The target is the YbjN domain-containing protein from Propionibacterium freudenreichii.

Target sequence: MTLPGVTAERMQAAIVQVTEQVPAEVDGGWEVPAESNAVIRFEPPSDNGLLRVAVVSPVKIAQKDYPTVLMVFNEFNMKSTDATLYMTKVPRGTSWNVSADSFIMTADGLDEGQLIAAMRDAVDSLTKVVKMSPKTSAAWARKAD

Starting binder: MKFYGKPSEVYEFKYKGHDVIIETYKYNGEIVHVHVYIDDKLELVFRAEPDKVMKDALDFIDFILS

In silico complex, binder last:
Amino acid sequence: MTLPGVTAERMQAAIVQVTEQVPAEVDGGWEVPAESNAVIRFEPPSDNGLLRVAVVSPVKIAQKDYPTVLMVFNEFNMKSTDATLYMTKVPRGTSWNVSADSFIMTADGLDEGQLIAAMRDAVDSLTKVVKMSPKTSAAWARKAD
Amino acid sequence: MKFYGKPSEVYEFKYKGHDVIIETYKYNGEIVHVHVYIDDKLELVFRAEPDKVMKDALDFIDFILS
């Protein structure tokens, strides 16, 4: 039995159902506001069938804390199968935004229940990352202890 | 997130006396998830831009080994 492909229309419907928000279309994907002034972005499946969900937090990591926070992120990433923490450099600055992403495999298709469940899991994982995230660069660095 | 399927690229070399393996996983050709093994142990999981994979990996390895 062949499962249906994940189309843009199915993506948008699933985002509305999971987030209870109408997403904005941005740069070929969709975005919704999240807690703590973060933004969750959904990207359609890539050539290899990976549907990306990402979150960008407004929390900024100062240059002096970068090496320490990188090691904190690495410890999380080594243990987690749900999300990957990373830093995105702020344009025209010396600081980094905290970000995370999660991927859904869609290469073999997903029925409606599967798509909703996978997207809900991704959104829940990224939301938990934001909720549990320290609010300052120094607080992030202290997690190294 | 755990990566699916085979890595897109695998680099294997010696670096500062260690056996290093770097596995990359590409997304839309522009987003690279990177796994770095040092002496057969997974030590780094991060993202890099496609043209920064090796530079960032070696910088991170240098930081770990310092």

Every structure and binding effect described here is computed, not measured.

## Trial 1: Lys2 and Glu43

Mutating Lys2 to Phe and Glu43 to Lys in the binder is expected to leave affinity about the same. Loop residue 2 trades a backbone hydrogen bond with target Thr81 for packing against target Phe103. Strand residue 43 bonds to target Asn74 through its backbone, which may be why it tolerates charge reversal. The starting design remains the running best.

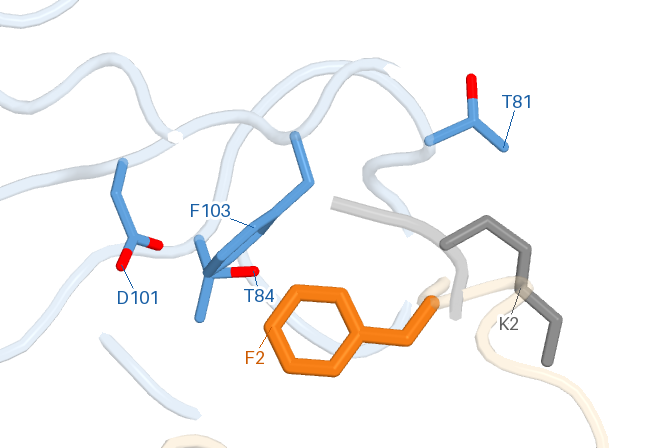
Lys2 to Phe, with the old side chain gray, the new one orange, and target Thr81, Thr84, Asp101 and Phe103 blue. In every panel, a dashed line is a polar contact in that particular model; the text counts only contacts that most of the models share.

## Trial 2: Asn28 and Ile31

The predicted effect of Asn28 to Tyr plus Ile31 to Leu is favorable. Tyr28 keeps the loop against target Ser46, while Leu31 reaches target Tyr86, where isoleucine had no stable contact. Added nonpolar packing may help, but the pose also shifts and neither mutation can be credited alone. Both are kept.

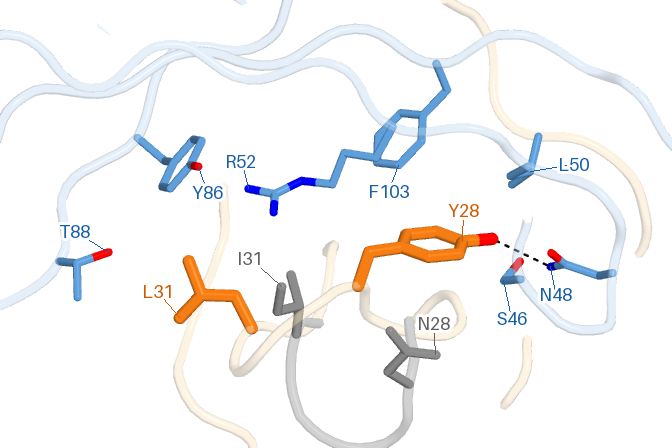
Asn28 to Tyr and Ile31 to Leu near target Ser46 and Tyr86, with the old binder overlaid on the new pose.

## Trial 3: Phe60

Compared with the running best, the binder carrying Phe60 to Leu shows a gain in predicted affinity. This helix position now touches target Met71 as well as Leu70, and binder Asp56 gains a hydrogen bond to target Tyr66. The smaller side chain probably lets the helices fit together better. Leu60 is carried forward.

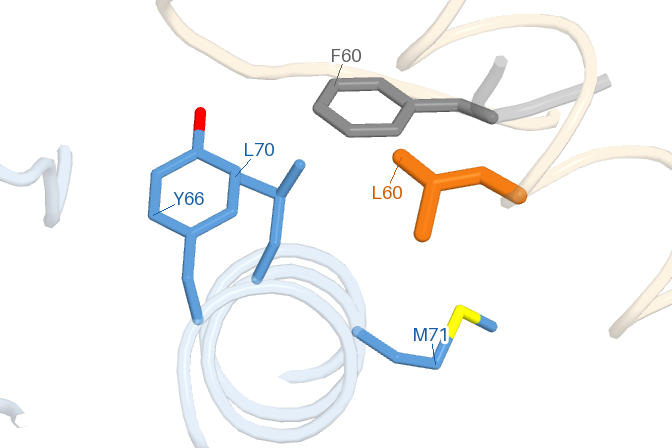
Phe60 to Leu beside target Tyr66, Leu70 and Met71.

## Trial 4: Asp59

Against the target, the Asp59 to Leu variant is predicted to perform on par with the running best. Leucine gives the helix a new contact with target Pro67, but binder Leu42 loses target Met78, possibly canceling any benefit. Asp59 stays.

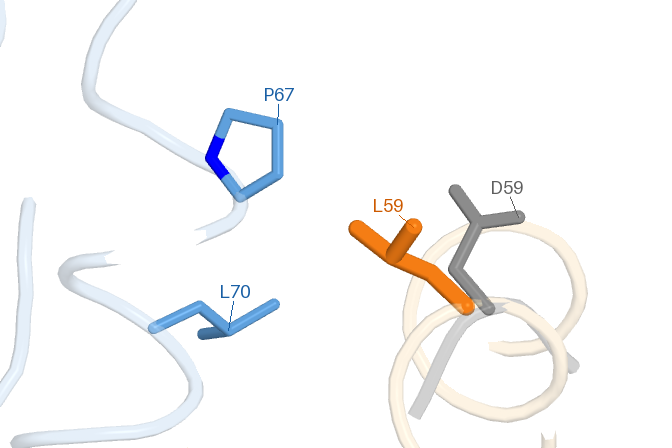
Asp59 to Leu beside target Pro67 and Leu70.

## Trial 5: Val20 and Leu44

With Val20 to Ile and Leu44 to Ala, the binder is predicted to bind more strongly. Strand residue 20 has no lasting target contact in either form. Leu44 lay against target Asn74, whereas alanine only grazes it, and binder Leu60 now packs there. Trimming the strand may make room for the helix, though Ile20 could contribute within the fold. Both are kept.

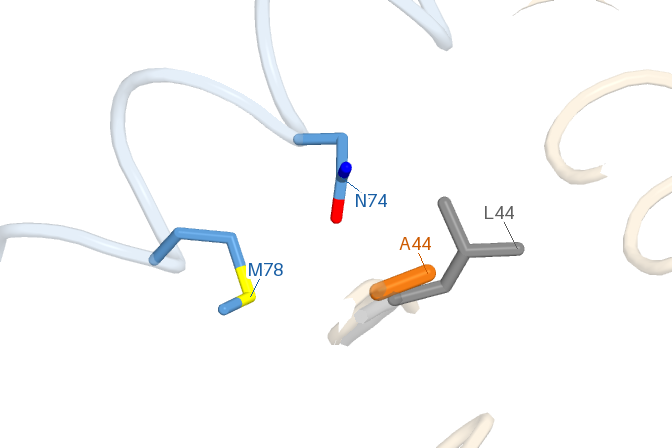
Leu44 to Ala near target Asn74 and Met78.

## Trial 6: Tyr4

Tyr4 to Lys is a predicted loss for binding and is dropped. The loop tyrosine only brushes target Thr84 and lysine finds no stable partner, so the contacts explain little.

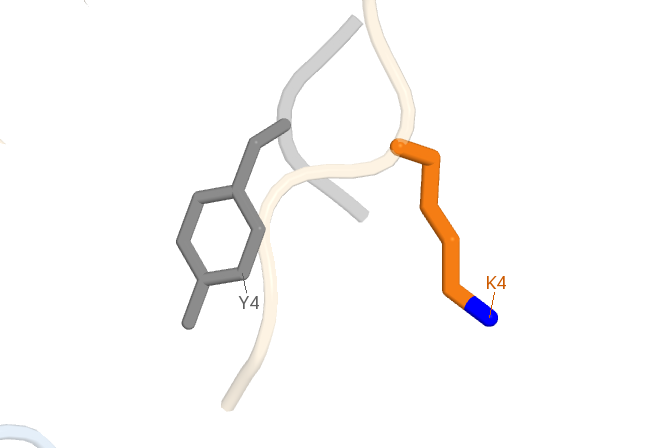
Tyr4 to Lys, with the old binder overlaid on the new pose and no target residue near enough to draw.

## Trial 7: Val45

Val45 to Ile is expected to leave affinity intact. Either residue packs against target Met78 and makes backbone hydrogen bonds to target Asn74 and Asn77, although isoleucine loses the packing on Asn77. The extra carbon seems to offer this strand nothing, and Val45 stays.

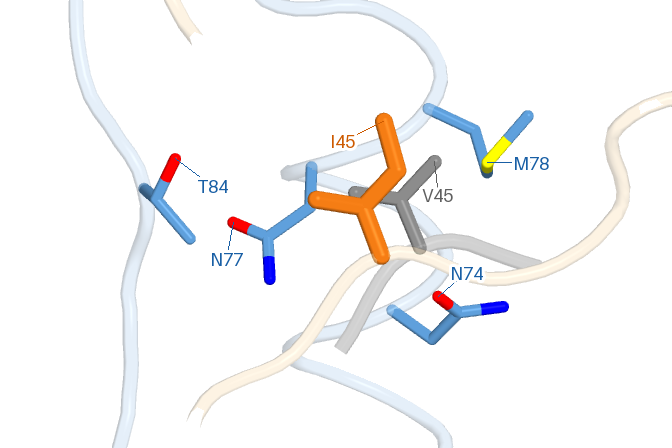
Val45 to Ile among target Asn74, Asn77, Met78 and Thr84.

## Trial 8: Leu60

The computed effect of Leu60 to Tyr is strongly detrimental. Tyrosine still touches target Leu70, Met71 and Asn74, and even adds a hydrogen bond to the Leu70 backbone. Since leucine also beats phenylalanine, an aromatic ring is probably a poor fit between these helices. Leu60 stays.

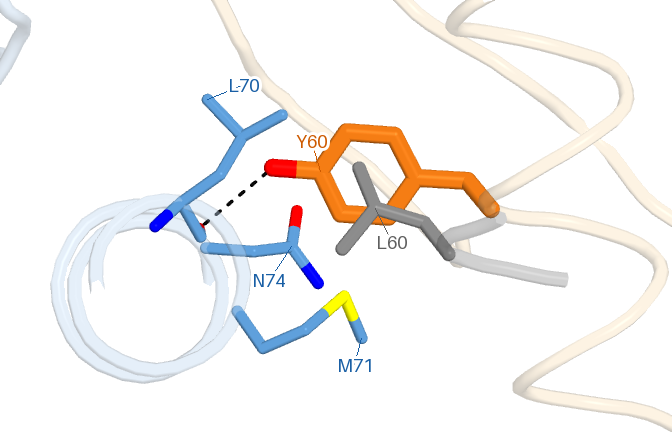
Leu60 to Tyr against target Leu70, Met71 and Asn74.

## Trial 9: Tyr28 and Glu49

Relative to the running best, the binder with Tyr28 to Thr and Glu49 to Lys loses predicted affinity. By now Tyr28 rests on target Leu50 and Phe103, whereas threonine just skims target Glu43. Loop residue 49 gives up a marginal contact with target Lys89. The missing ring is the likelier cause, but this trial cannot separate the two. Neither is kept.

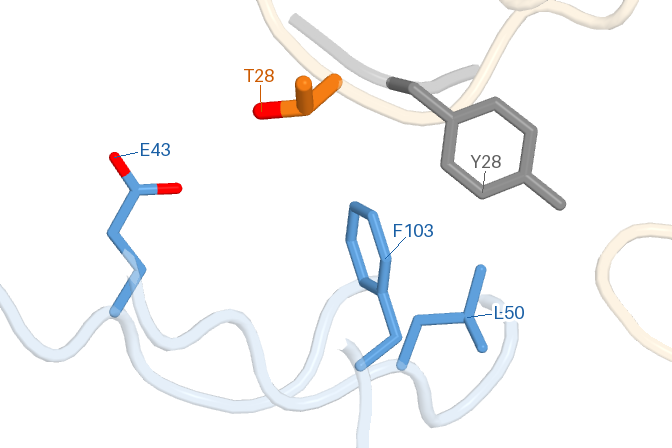
Tyr28 to Thr near target Glu43, Leu50 and Phe103.

## Trial 10: Phe63

The Phe63 to Glu variant is modelled to perform worse than the running best and is discarded. The helix still touches target Met71 here, but a carboxylate is presumably a poorer partner for nonpolar methionine than a phenyl ring.

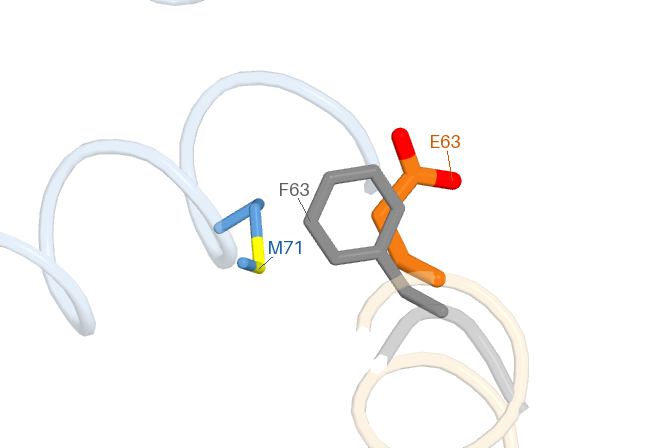
Phe63 to Glu beside target Met71.

## Trial 11: Tyr28 and Ala44

With Tyr28 to Asn and Ala44 to Leu, both reversions, the binder is predicted to bind more weakly. Asparagine loses the ring's packing on target Leu50 and Phe103. Leu44 contacts target Met71 and Asn74 while binder Leu60 loses Asn74, suggesting that the leucines compete for space. Either mutation could be responsible, and both are dropped.

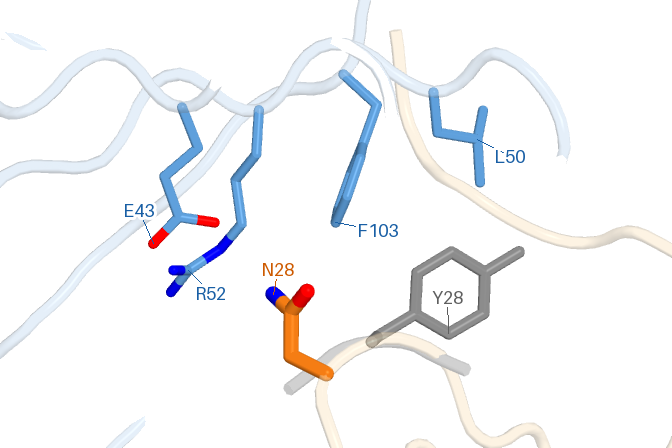
Tyr28 to Asn near target Glu43, Leu50, Arg52 and Phe103.

## Trial 12: Tyr28

Tyr28 to Trp is predicted to be binding-neutral. Tryptophan keeps target Phe103 and exchanges target Leu50 for Arg52 and Glu43, hydrogen bonding to the latter. Another large aromatic apparently serves about as well, and Tyr28 stays.

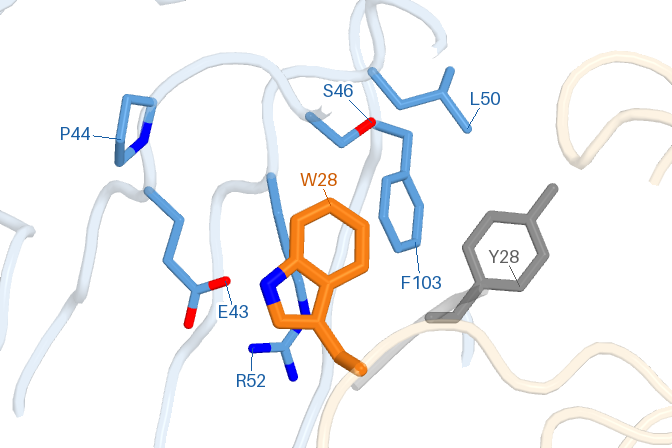
Tyr28 to Trp near target Glu43, Leu50, Arg52 and Phe103.

## Trial 13: Glu43 and Leu60

Glu43 to Phe with Leu60 to Phe in the binder is expected to lower affinity sharply. Residue 43 keeps its backbone bond to target Asn74, but the pose shifts and binder Val45 loses its own. Phe60 leaves target Met71 and Asn74 for Tyr66, Met87 and Trp96, retaining Leu70. Earlier trials make Phe60 the main suspect without clearing Phe43. Neither is kept.

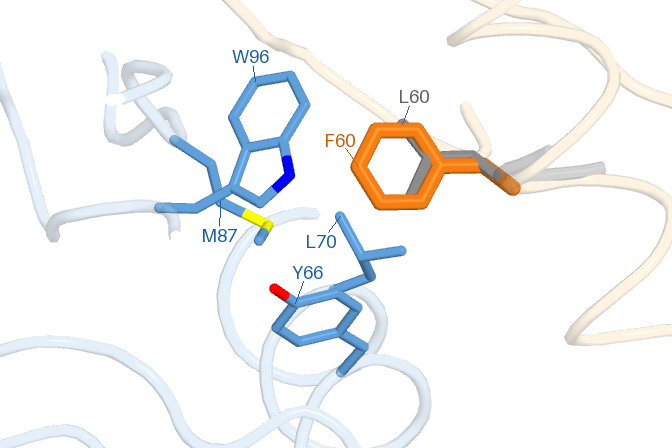
Leu60 to Phe among target Tyr66, Leu70, Met87 and Trp96, with the old binder overlaid on the new pose.

## Trial 14: His33

The predicted effect of His33 to Leu is favorable. Histidine on this strand hardly reaches target Thr84, while leucine packs against target Phe103, plausibly a better match for that nonpolar ring. Binder Tyr4 also gains target Leu50, and binder Lys2 bonds to the backbone of target Asn77. Leu33 joins the running best.

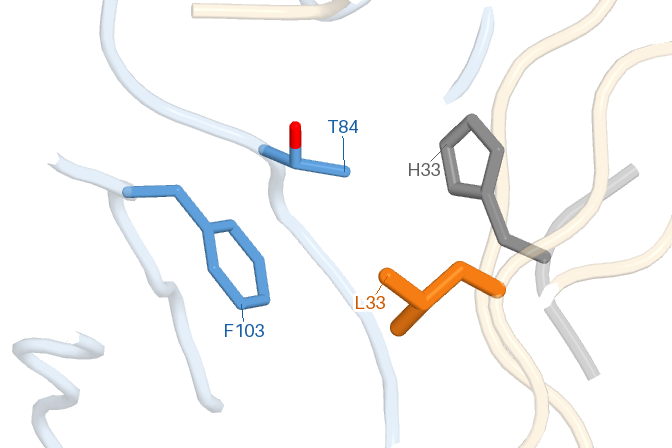
His33 to Leu beside target Thr84 and Phe103.

## Trial 15: Arg47

Compared with the running best, the binder carrying Arg47 to Met shows a large loss of predicted affinity. Methionine preserves the strand's packing on target Thr84 and Tyr86, but loses the hydrogen bond to Thr84 and the salt bridge with target Asp101. That points to arginine's charged tip as the valuable part. Arg47 stays.

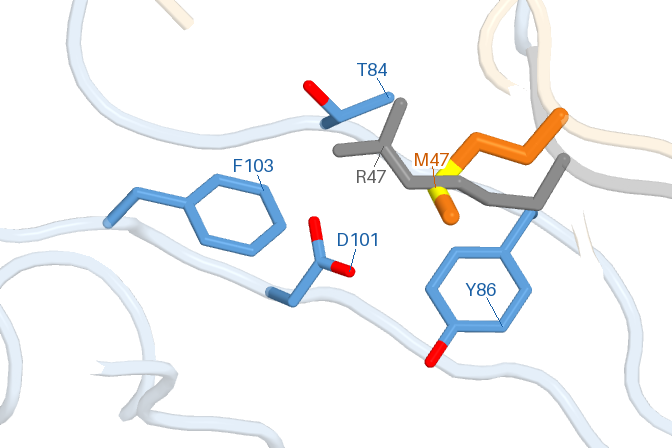
Arg47 to Met near target Thr84, Tyr86 and Asp101.

## Trial 16: Leu60

The Leu60 to Asp variant is predicted to perform far worse than the running best. Aspartate hydrogen bonds to target Tyr66 and still touches Leu70, but loses target Met71 and Asn74 as the pose shifts. A short, charged side chain likely suits this largely nonpolar patch poorly. It is rejected.

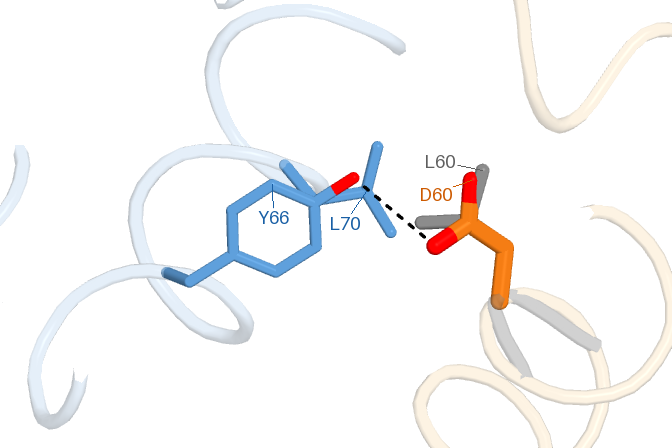
Leu60 to Asp near target Tyr66 and Leu70, with the old binder overlaid on the new pose.

## Trial 17: Tyr28

With Tyr28 to Thr alone, the binder is expected to bind much more weakly. In the running best, Tyr28 now lies against target Pro45 and Ser46 and hydrogen bonds to their backbone. Threonine touches target Phe103 instead and seems too short to hold that target loop. This isolates the value of Tyr28, which stays.

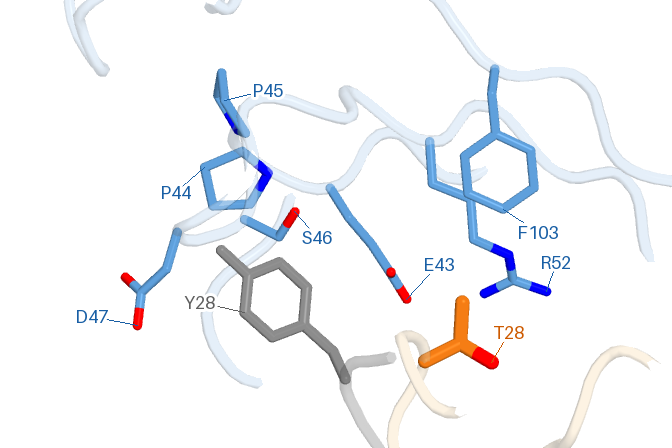
Tyr28 to Thr near target Pro45, Ser46 and Phe103.

## Trial 18: Gly29 and Asp51

Gly29 to Asp with Asp51 to Ser is a large predicted loss for binding. Asp29 forms a salt bridge with target Arg52 where glycine had no stable contact, but binder Tyr27 loses target Ser46 and Arg52. Residue 51 has no steady target partner either way. Glycine may permit a loop shape that positions Tyr27, though an effect of Ser51 cannot be excluded. Both mutations are dropped.

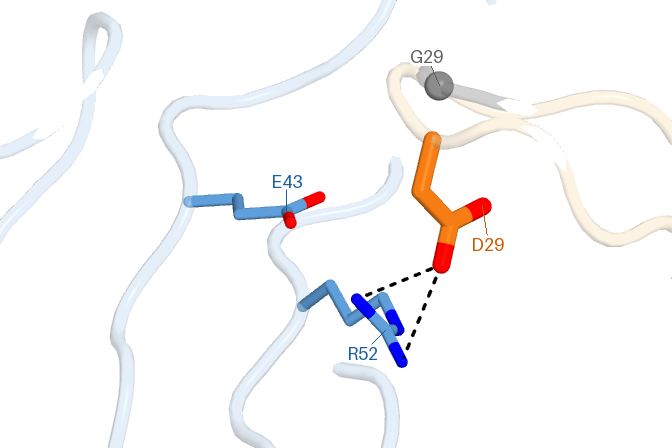
Gly29 to Asp beside target Glu43 and Arg52.

## Trial 19: Asp56

Asp56 to Met is expected to lower affinity greatly. Methionine keeps the helix packed against target Tyr66 and Leu70 but loses the hydrogen bond to Tyr66, and binder Lys2 loses its bonds to the target backbone. The aspartate probably helps set the helix in place, and it stays.

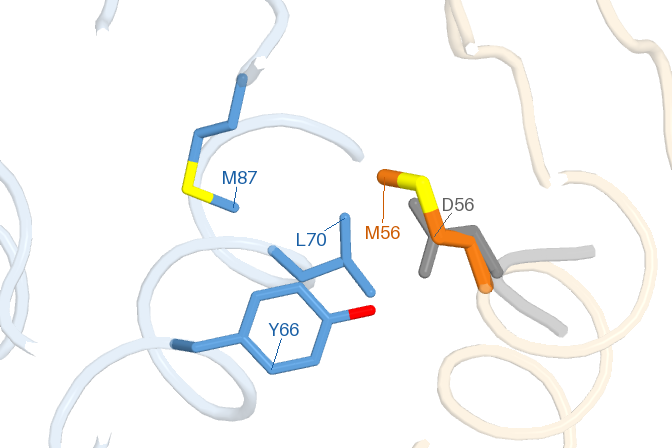
Asp56 to Met near target Tyr66, Leu70 and Met87.

## What this target wants

The best design overall comes from trial 14 and is predicted to bind far better than the start. It carries Val20 to Ile, Asn28 to Tyr, Ile31 to Leu, His33 to Leu, Leu44 to Ala and Phe60 to Leu.

Final binder: MKFYGKPSEVYEFKYKGHDIIIETYKYYGELVLVHVYIDDKLEAVFRAEPDKVMKDALDLIDFILS

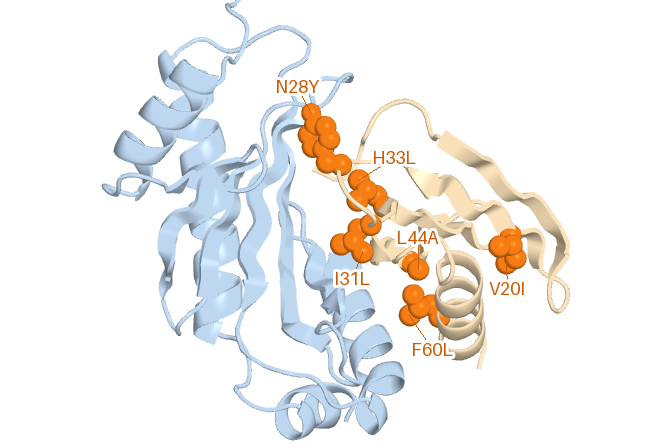
The final complex, with the target pale blue, the binder pale orange and the mutated side chains as orange spheres.

Along the target helix bearing Leu70, Met71 and Asn74, the predictions favor nonpolar side chains of fitting size: leucine at binder position 60, phenylalanine at 63 and probably a small residue at 44. Binder positions 43 and 45 hydrogen bond to this helix through their backbone and appear more tolerant.

Over the target's sheet and adjoining loop, they favor leucine at binder position 33 against target Phe103 and a large aromatic at binder position 28. Binder Tyr4, Tyr27 and Leu31 supply further packing. The polar pairs to preserve are binder Arg47 with target Asp101 and Thr84, and binder Asp56 with target Tyr66.

In the binder, the predictions disfavor aromatics at 60, acidic residues at 60 or 63, short side chains at 28, lysine at 4, methionine at 47 or 56, and possibly replacing Gly29. A new hydrogen bond or salt bridge is not enough to raise predicted affinity, so weigh it against the fit and contacts it costs.